# Mutations in an antibody Fv directed at an HTH luxR-type protein

The target is an HTH luxR-type domain-containing protein from Paracoccaceae.

Target sequence: MTALPPNAFTAHGSMGLHVMAAMAHFGTSRLSEREAEVAQLILQGHSSKVIARMLGNSPETVKVFRKRIHTKLGLATSAELFSLFLAALCAAPHGSTDDPLIHLN

Starting Fv, with heavy chain (HC) and light chain (LC) each numbered sequentially: VH: QVQLLESGAVLARPGTSVKISCKASGFPNPDAFIHWVKQRPGQGLEWIGGNYAFLGKTMYDPKFQGRVTITADTSTSTVFMELSSLRSEDTAVYYCARSEDDFELYWGQGTLVTVSS VL: DIQMTQSPSSLSASVGDRVTITCKASQDIINSLSWYQQKPEKAPKSLIYYTNKLVDGVPSRFSGSGSGTDYTLTISSLQPEDFATYYCLQNLERPLTFGGGTKVEIK

Predicted structure:
């Protein structure tokens, strides 16, 4: 995956604004600042190579962050990260500005 | 042949602004992170900030936030750094450096900025 | 901010000596550490990235090692052209931070 669009999400209408707000705060309650930043970029569809370029890291460092994110969020596979985001998005109140993860239990 | 070419030395007065350029040529991959690094005479290296122009991502050391603006022109493969409200401690060599995928840096030759009254 | 403590600040050695330079990070930097050589009046030159990966064209007498918070640059047999100042840089977290430098002088 080396040629994905730069930003997979755009804000249109109230649903689009809800998605963008949830994305901007995703993981901040459970992850370090850098881990949350990486998780958000993964959810936007960026490869480890592109994430490394964006953050001034190496791809190896990004792979370590992926492992830490999976551990801290209780994920067994990378596909589960997107499912977790969708679940949190559905649980978050419309217009909230917090980490959508806090609305899951 | 790969090259990062920085603009020429600048003599400036306190309170003014300076804008330095860094033009990339010869690199097979056009999209890379460009760093800016400061070195005062006889001192070590200090990271200022950087830019990943392809996705419009810019970041700064908080110490320089508000006085430094990093911009890019992708059509000319040129990155700019503007430093405002110049002080005597801003006298330094300013390097641009391009990071590759593995964080291997290629350095420009440096731009001397001298701030004097 | 991650502080990088580089030691020694200077050293003198003879041609052929084994030289080691260390950098200690204030927190785990996950091998996100690179080494640079700078000669007077010149731009820095990349030596090693990601702890131990040698930049193309850098002589094999240079090597890097370490993990966690402790990292080392080794020059196995010092040559006259190795007279320079050496810096480490962490690129795990912003702001990126350099070590204070190690000036290597040949006796």
């Amino acid at each position: 995956m080396t040629a994905l669009p730069p930003n997979a999400f755009t804000a249109h209408g109230s649903m689009g604004l809800h998605v963008m707000a949830a994305m901007a705060h995703f993981g901040t309650s459970r992850l370090s600042e850098r881990e949350a930043e990486v998780a958000q970029l993964i959810l936007q569809g960026h490869s480890s190579k592109v994430i490394a370029r964006m953050l001034g890291n190496s791809p190896e460092t990004v792979k370590v962050f992926r492992k830490r994110i999976h551990t801290k969020l209780g994920l067994a596979t990378s596909a589960e990260l997107f499912s977790l985001f969708l679940a949190a998005l559905c649980a978050a109140p419309h217009g909230s500005t917090d980490d959508p993860l806090i609305h899951l239990n | 042949q790969v090259q990062l070419l920085e603009s020429g030395a600048v003599l400036a007065r306190p309170g003014t602004s300076v804008k330095i350029s860094c033009k990339a040529s010869g690199f097979p991959n056009p999209d890379a992170f460009i760093h800016w690094v400061k070195q005062r005479p006889g001192q070590g290296l200090e990271w200022i900030g950087g830019n990943y122009a392809f996705l419009g991502k810019t970041m700064y050391d908080p110490k320089f936030q508000g006085r430094v603006t990093i911009t890019a022109d992708t059509s000319t493969s040129t990155v700019f750094m503007e430093l405002s409200s110049l002080r005597s401690e801003d006298t330094a060599v300013y390097y641009c450096a391009r990071s590759e995928d593995d964080f291997e840096l290629y350095w420009g030759q440096g731009t001397l900025v001298t701030v004097s009254s | 901010d991650i502080q990088m403590t580089q030691s020694p600040s200077s050293l003198s050695a003879s041609v052929g000596d084994r030289v080691t330079i260390t950098c200690k990070a204030s927190q785990d930097i996950i091998n996100s550490l690179s080494w640079y050589q700078q000669k007077p009046e010149k731009a820095p030159k990349s030596l090693i990235y990601y702890t131990n990966k040698l930049v193309d064209g850098v002589p094999s007498r240079f090597s890097g090692s370490g993990s966690g918070t402790d990292y080392t640059l080794t020059i196995s047999s010092l040559q006259p052209e190795d007279f320079a100042t050496y810096y480490c840089l962490q690129n795990l977290e912003r702001p990126l931070t350099f070590g204070g430098g190690t000036k290597v002088e040949i006796k």

All structures and binding outcomes described here are computed predictions, not experimental measurements.

## Trial 1: HC Y52 to W, LC E93 to D

With Y to W at HC position 52 and E to D at LC position 93, predicted binding should remain about the same. The larger ring adds target V50 to its contacts with R53 and M54, and LC D93 forms a salt bridge with target R34. These additions bring no evident net benefit, so the starting design remains the baseline.

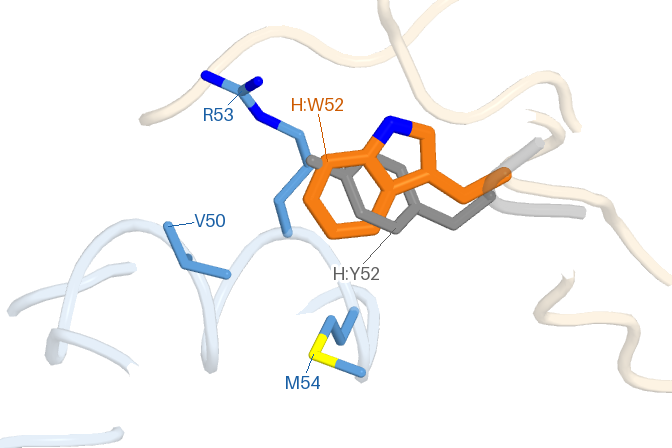
Y to W at HC position 52, with the old side chain gray, the new one orange, and target V50, R53 and M54 blue. The close-ups each come from a single predicted structure, whose polar contacts are dashed; some don't hold up in repeat predictions, and the text doesn't count them.

## Trial 2: HC F33 to Y, HC F103 to Q

Mutating F to Y at HC position 33 and F to Q at HC position 103 renders predicted binding weaker. In the baseline, HC F33 grazes target R53, M54 and G56, while HC F103 rests against target G56. Both replacements are more polar, but the variant cannot be placed reliably, leaving the cause unresolved.

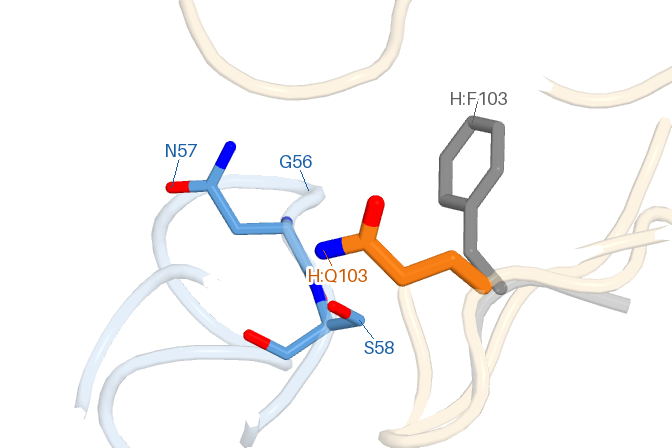
F to Q at HC position 103, overlaid on the baseline pose beside target G56, N57 and S58.

## Trial 3: HC S99 to N, HC D101 to E, LC L92 to W

The computed effect of S to N at HC position 99, D to E at HC position 101 and L to W at LC position 92 is strongly favorable. Where serine had no stable contact, HC N99 hydrogen bonds to the backbone of target A52 and N57. HC E101 keeps the salt bridge to target R53 but loses that to K49. LC W92 extends leucine's packing on target F65 to T61, V64 and R68, plausibly because its broad indole covers more of the helix.

The pose also shifts, adding HC contacts with target R53 and breaking the salt bridge from LC D28 to target R68. No mutation can be credited alone, and all three enter the baseline.

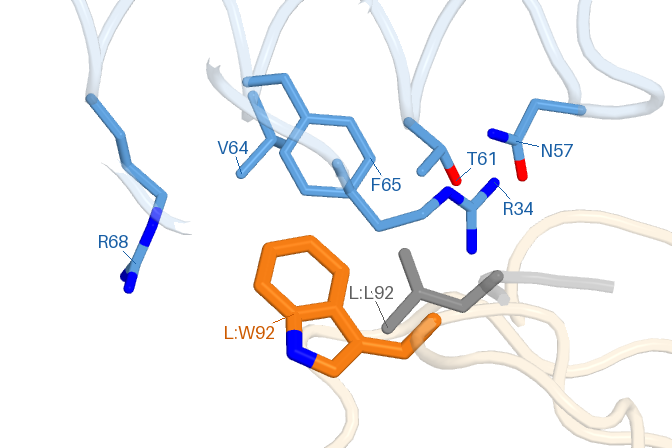
L to W at LC position 92, with target R34, N57, T61, V64, F65 and R68.

## Trial 4: HC A32 to D, HC F33 to M, HC N99 to T

On the HC, A to D at position 32, F to M at position 33 and N to T at position 99 give a predicted impairment. HC D32 gains a salt bridge to target R53, but HC D31 loses its own, and HC M33 lacks the earlier backbone bond to that arginine. The shorter, branched HC T99 forfeits asparagine's hydrogen bonds, which may add to the cost.

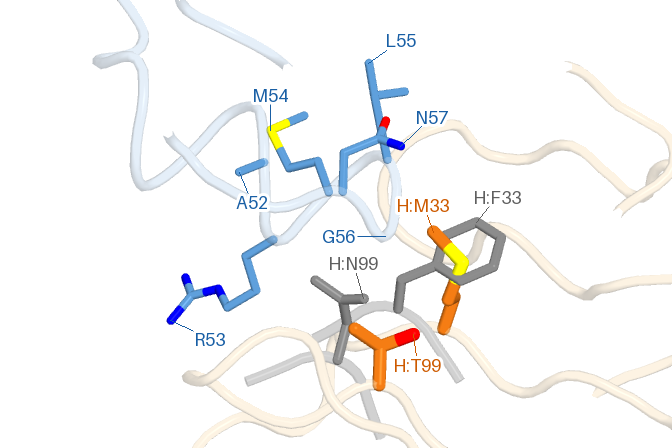
F to M at HC position 33 and N to T at HC position 99, with target A52 through N57.

## Trial 5: HC F103 to L, LC T51 to A

When F to L at HC position 103 and T to A at LC position 51 are applied, binding is expected to strengthen. Both side chains shrink, but neither position contacts the target consistently before or after, so the contacts do not explain the gain. Both mutations join the baseline.

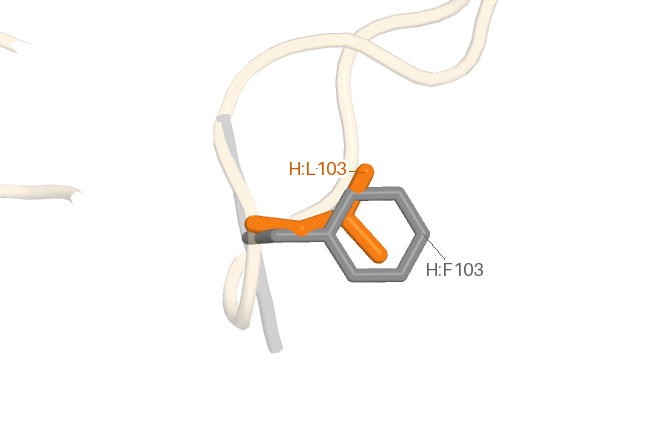
F to L at HC position 103, with no target residue near enough to draw.

## Trial 6: HC Y52 to L, HC E101 to N, LC W92 to M

Together, Y to L at HC position 52, E to N at HC position 101 and W to M at LC position 92 make the Fv a weaker predicted binder. Packing at HC position 52 moves from target M54 to L55, and neutral HC N101 loses the salt bridge that glutamate makes with target K49 in this baseline. LC M92 retains target F65 but releases T61, V64 and R68. Lost charge pairing and reduced helix coverage could both contribute.

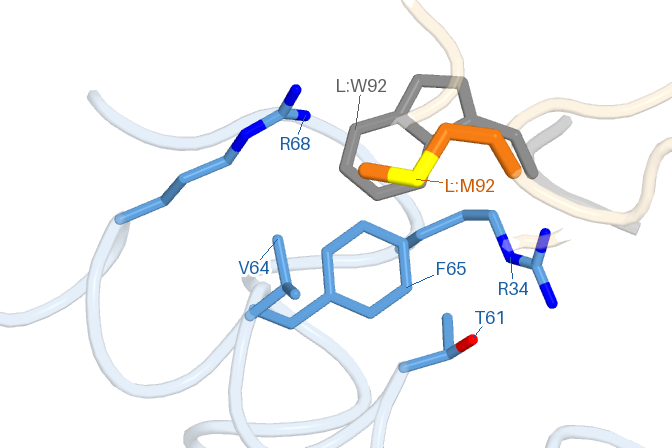
W to M at LC position 92, with target R34, T61, V64, F65 and R68.

## Trial 7: LC S32 to A, LC N91 to Y, LC R94 to K

On the LC, the modelled effect of S to A at position 32, N to Y at position 91 and R to K at position 94 is strongly unfavorable. Alanine lacks the hydroxyl that bonded to target T61. LC Y91 lies against target N57 and S58 but drops the hydrogen bond to the G56 backbone. Since LC K94 preserves the salt bridge to target E37, the lost hydrogen bonds seem the likelier cause.

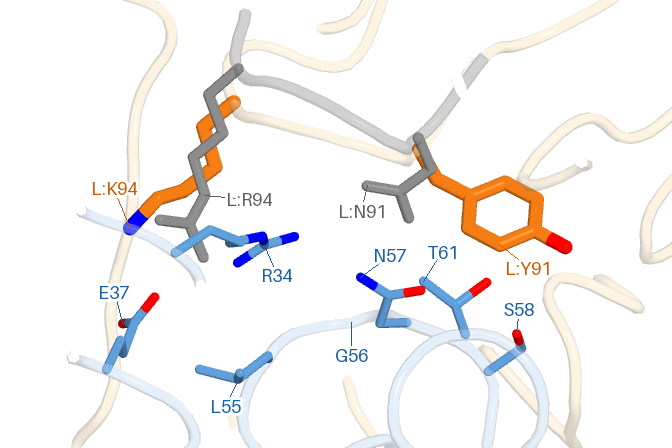
N to Y at LC position 91 and R to K at LC position 94, with target R34, E37, G56, N57 and S58.

## Trial 8: HC N29 to S, HC N99 to S

N to S at HC positions 29 and 99 amounts to a large predicted impairment. HC S29 only brushes target R53, against which asparagine packed. HC S99 still meets target G56 but appears too short to bond with the A52 and N57 backbone. Either loss may matter.

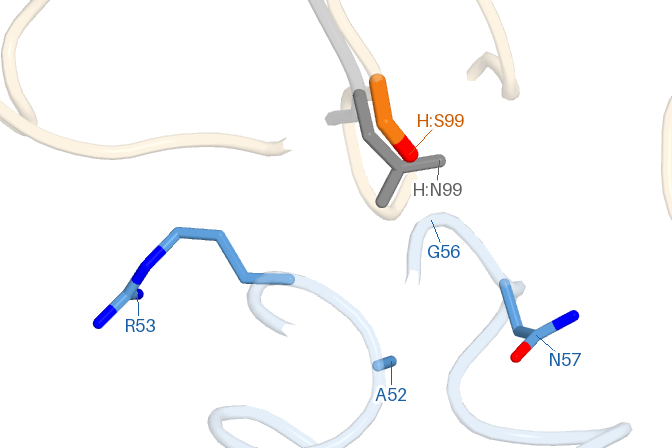
N to S at HC position 99, with target A52, R53, G56 and N57.

## Trial 9: LC W92 to Y, LC E93 to W

With W to Y at LC position 92 and E to W at LC position 93, modelled binding should weaken sharply. LC Y92 hydrogen bonds to target R68 but loses V64 and the backbone bond to R34. LC W93 reaches target R34, V38, L55, N57 and F65, whereas glutamate scarcely met R34. The pose shifts and HC N29 and F33 lose contacts with target R53, suggesting that the added bulk displaces existing interactions.

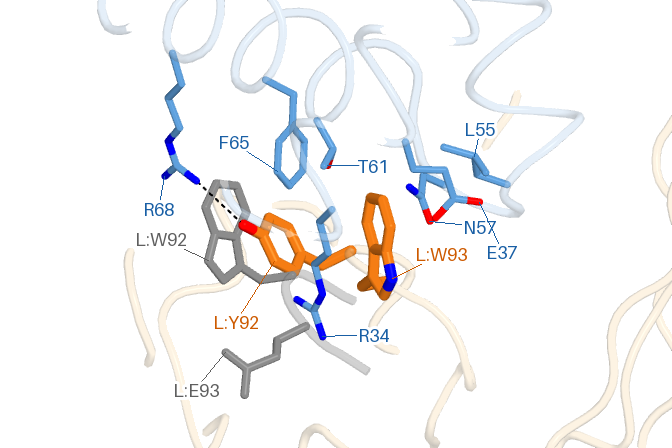
W to Y at LC position 92 and E to W at LC position 93, with target R34, L55, N57, T61, F65 and R68.

## Trial 10: HC F33 to L

F to L at HC position 33 renders predicted binding stronger. Leucine only skims target M54, L55 and G56, where phenylalanine packed, and the backbone bond to target R53 disappears, as does the bond from HC N99 to target N57. However, HC F54 now meets target R53 and M54, and HC L55 reaches target L41. The smaller residue may let the neighboring loop settle onto this largely hydrophobic patch. The mutation enters the baseline.

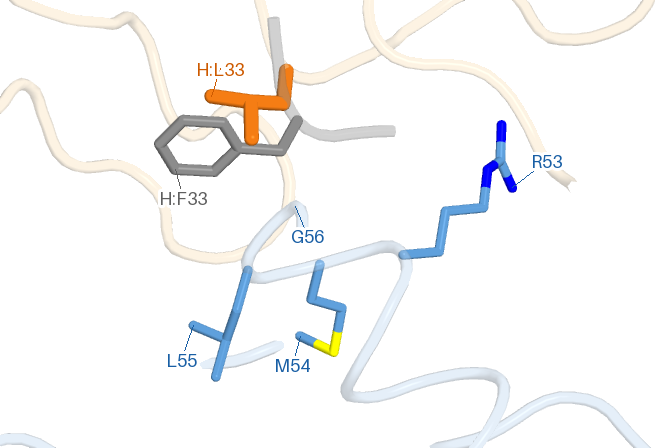
F to L at HC position 33, with target R53, M54, L55 and G56.

## Trial 11: HC N29 to V

The computed effect of N to V at HC position 29 is unfavorable. A marginal contact with target R53 vanishes, as does packing of HC L103 on target S58 and LC K53 on target E60. The local contacts explain little, although branched valine might alter the loop's shape.

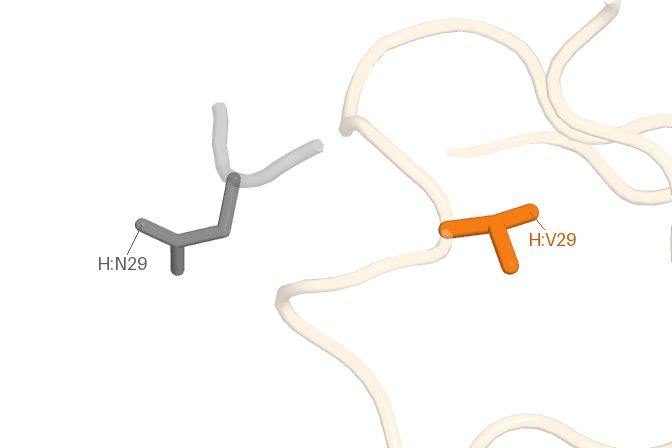
N to V at HC position 29, with the baseline overlaid on the new pose and no target residue near enough to draw.

## Trial 12: LC W92 to R

W to R at LC position 92 is a predicted impairment. Arginine keeps target F65 and hydrogen bonds to target S32, but gives up packing on T61, V64 and R68 and brings its positive charge near R68. This isolated mutation supports a preference for tryptophan, probably reflecting better helix coverage without charge repulsion.

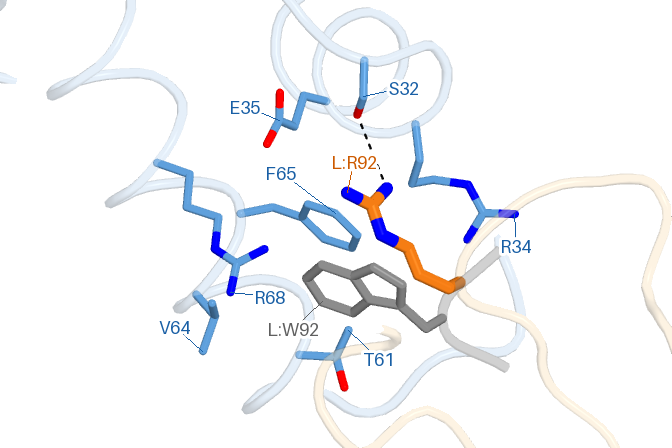
W to R at LC position 92, with target S32, R34, T61, V64, F65 and R68.

## Trial 13: HC L55 to F, LC K53 to H

When L to F at HC position 55 and K to H at LC position 53 are applied, binding is expected to weaken. HC F55 retains target L41 and L55 but exchanges hydrophobic M54 for charged E37. LC H53, probably neutral, offers target E60 a hydrogen bond in place of lysine's salt bridge. Either exchange could account for the decline.

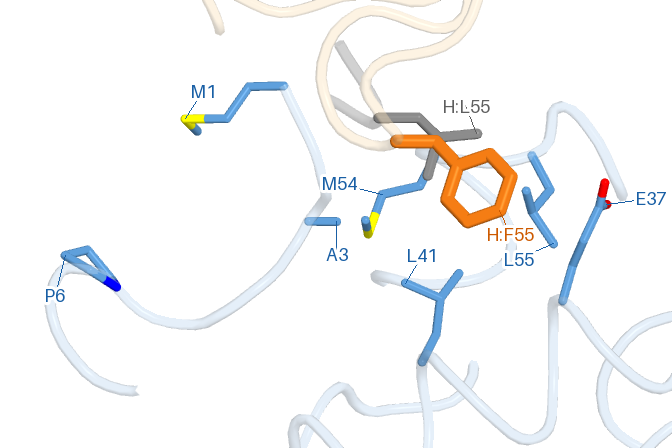
L to F at HC position 55, with target E37, L41, M54 and L55.

## Trial 14: HC M59 to K, HC L103 to W, LC R94 to K

Combining M to K at HC position 59, L to W at HC position 103 and R to K at LC position 94 renders predicted binding far weaker. HC K59 gains a salt bridge to target E37 while LC K94 loses one, and HC W103 engages target G56 and N57 instead of S58. The pose shifts, separating LC K53 from target E60 and LC W92 from target V64, and breaking the bond from LC N91 to target G56. Tryptophan's bulk or competition for target E37 may be responsible.

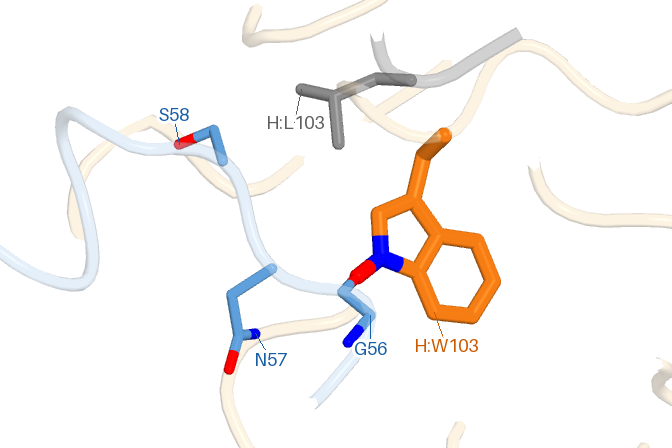
L to W at HC position 103, with target G56, N57 and S58.

## Trial 15: LC Y50 to H, LC W92 to L

The modelled effect of Y to H at LC position 50 and W to L at LC position 92 is unfavorable. LC H50 keeps target E60 and adds a hydrogen bond to S58, but packing at LC position 92 shrinks to target F65 alone. A restored salt bridge from LC D28 to target R68 apparently fails to compensate.

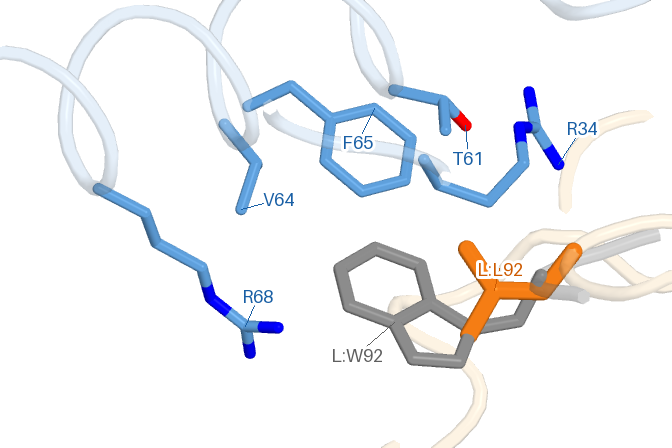
W to L at LC position 92, with target R34, T61, V64, F65 and R68.

## Trial 16: HC L55 to P, HC L103 to Y

L to P at HC position 55 with L to Y at HC position 103 gives a predicted impairment. Proline abandons leucine's packing on target L41, M54 and L55, and adjacent HC F54 loses target R53 and M54, perhaps because proline constrains the loop. HC Y103 also fails to maintain contact with target S58.

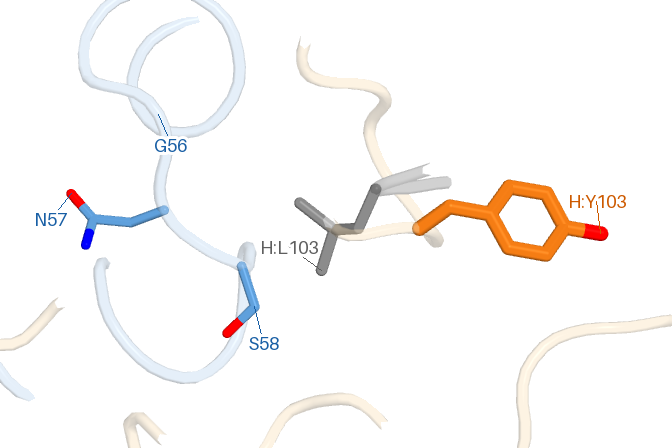
L to Y at HC position 103, with target G56, N57 and S58.

## Trial 17: LC I30 to N, LC Y50 to F, LC N91 to R

With I to N at LC position 30, Y to F at LC position 50 and N to R at LC position 91, predicted binding should stay essentially unchanged. LC N30 still meets target V64, LC F50 rests on target E60, and LC R91 preserves the hydrogen bonds to target G56 and N57. These conserved contacts probably explain the tolerance, and the baseline is kept.

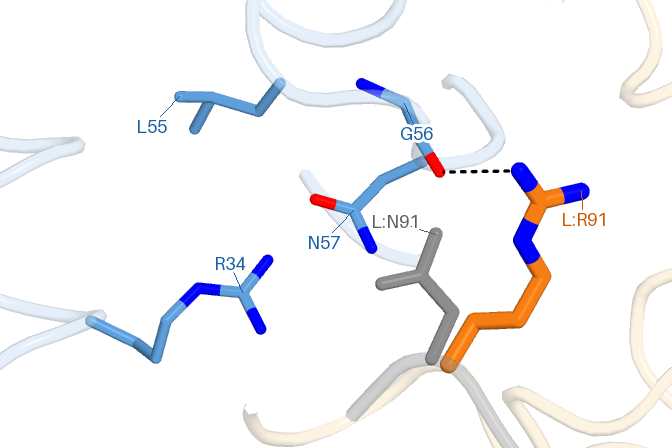
N to R at LC position 91, with target R34, L55, G56 and N57.

## The resulting design and the target's preferences

The best design carries the mutations of trials 3, 5 and 10, giving HC L33, N99, E101 and L103 with LC A51 and W92. It is predicted to bind far better than the starting Fv, with moderate confidence in the modelled interface.

Final sequence: VH: QVQLLESGAVLARPGTSVKISCKASGFPNPDALIHWVKQRPGQGLEWIGGNYAFLGKTMYDPKFQGRVTITADTSTSTVFMELSSLRSEDTAVYYCARNEEDLELYWGQGTLVTVSS VL: DIQMTQSPSSLSASVGDRVTITCKASQDIINSLSWYQQKPEKAPKSLIYYANKLVDGVPSRFSGSGSGTDYTLTISSLQPEDFATYYCLQNWERPLTFGGGTKVEIK

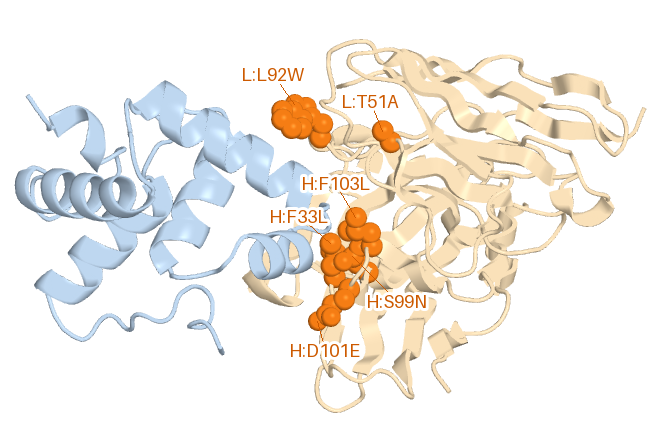
The final complex, with the target pale blue, the binder pale orange and side chains that differ from the start as orange spheres.

On the LC, the predictions favor tryptophan at position 92, spanning target T61, V64, F65 and R68. Variants carrying M, Y, R or L there all fare worse, although only R is tested alone. They also favor keeping LC K53 opposite target E60, LC R94 opposite target E37, and a side chain at LC position 91 that donates a hydrogen bond to the target G56 backbone, as N and R do. LC positions 30 and 50 tolerate some variation.

On the HC, the predictions prefer leucine to phenylalanine at position 33, with Y52, F54 and L55 providing hydrophobic cover for target L41, R53, M54 and L55. Support for HC N99 near the target backbone, acidic HC E101 near target K49 and R53, and HC L103 beside target S58 comes only from combined mutations.

The predictions disfavor arginine at LC position 92, valine at HC position 29, and combinations that put large aromatics at LC position 93 or HC position 103 or replace HC L55. They show no consistent reward for a new salt bridge, particularly when an existing one to the same target residue is lost.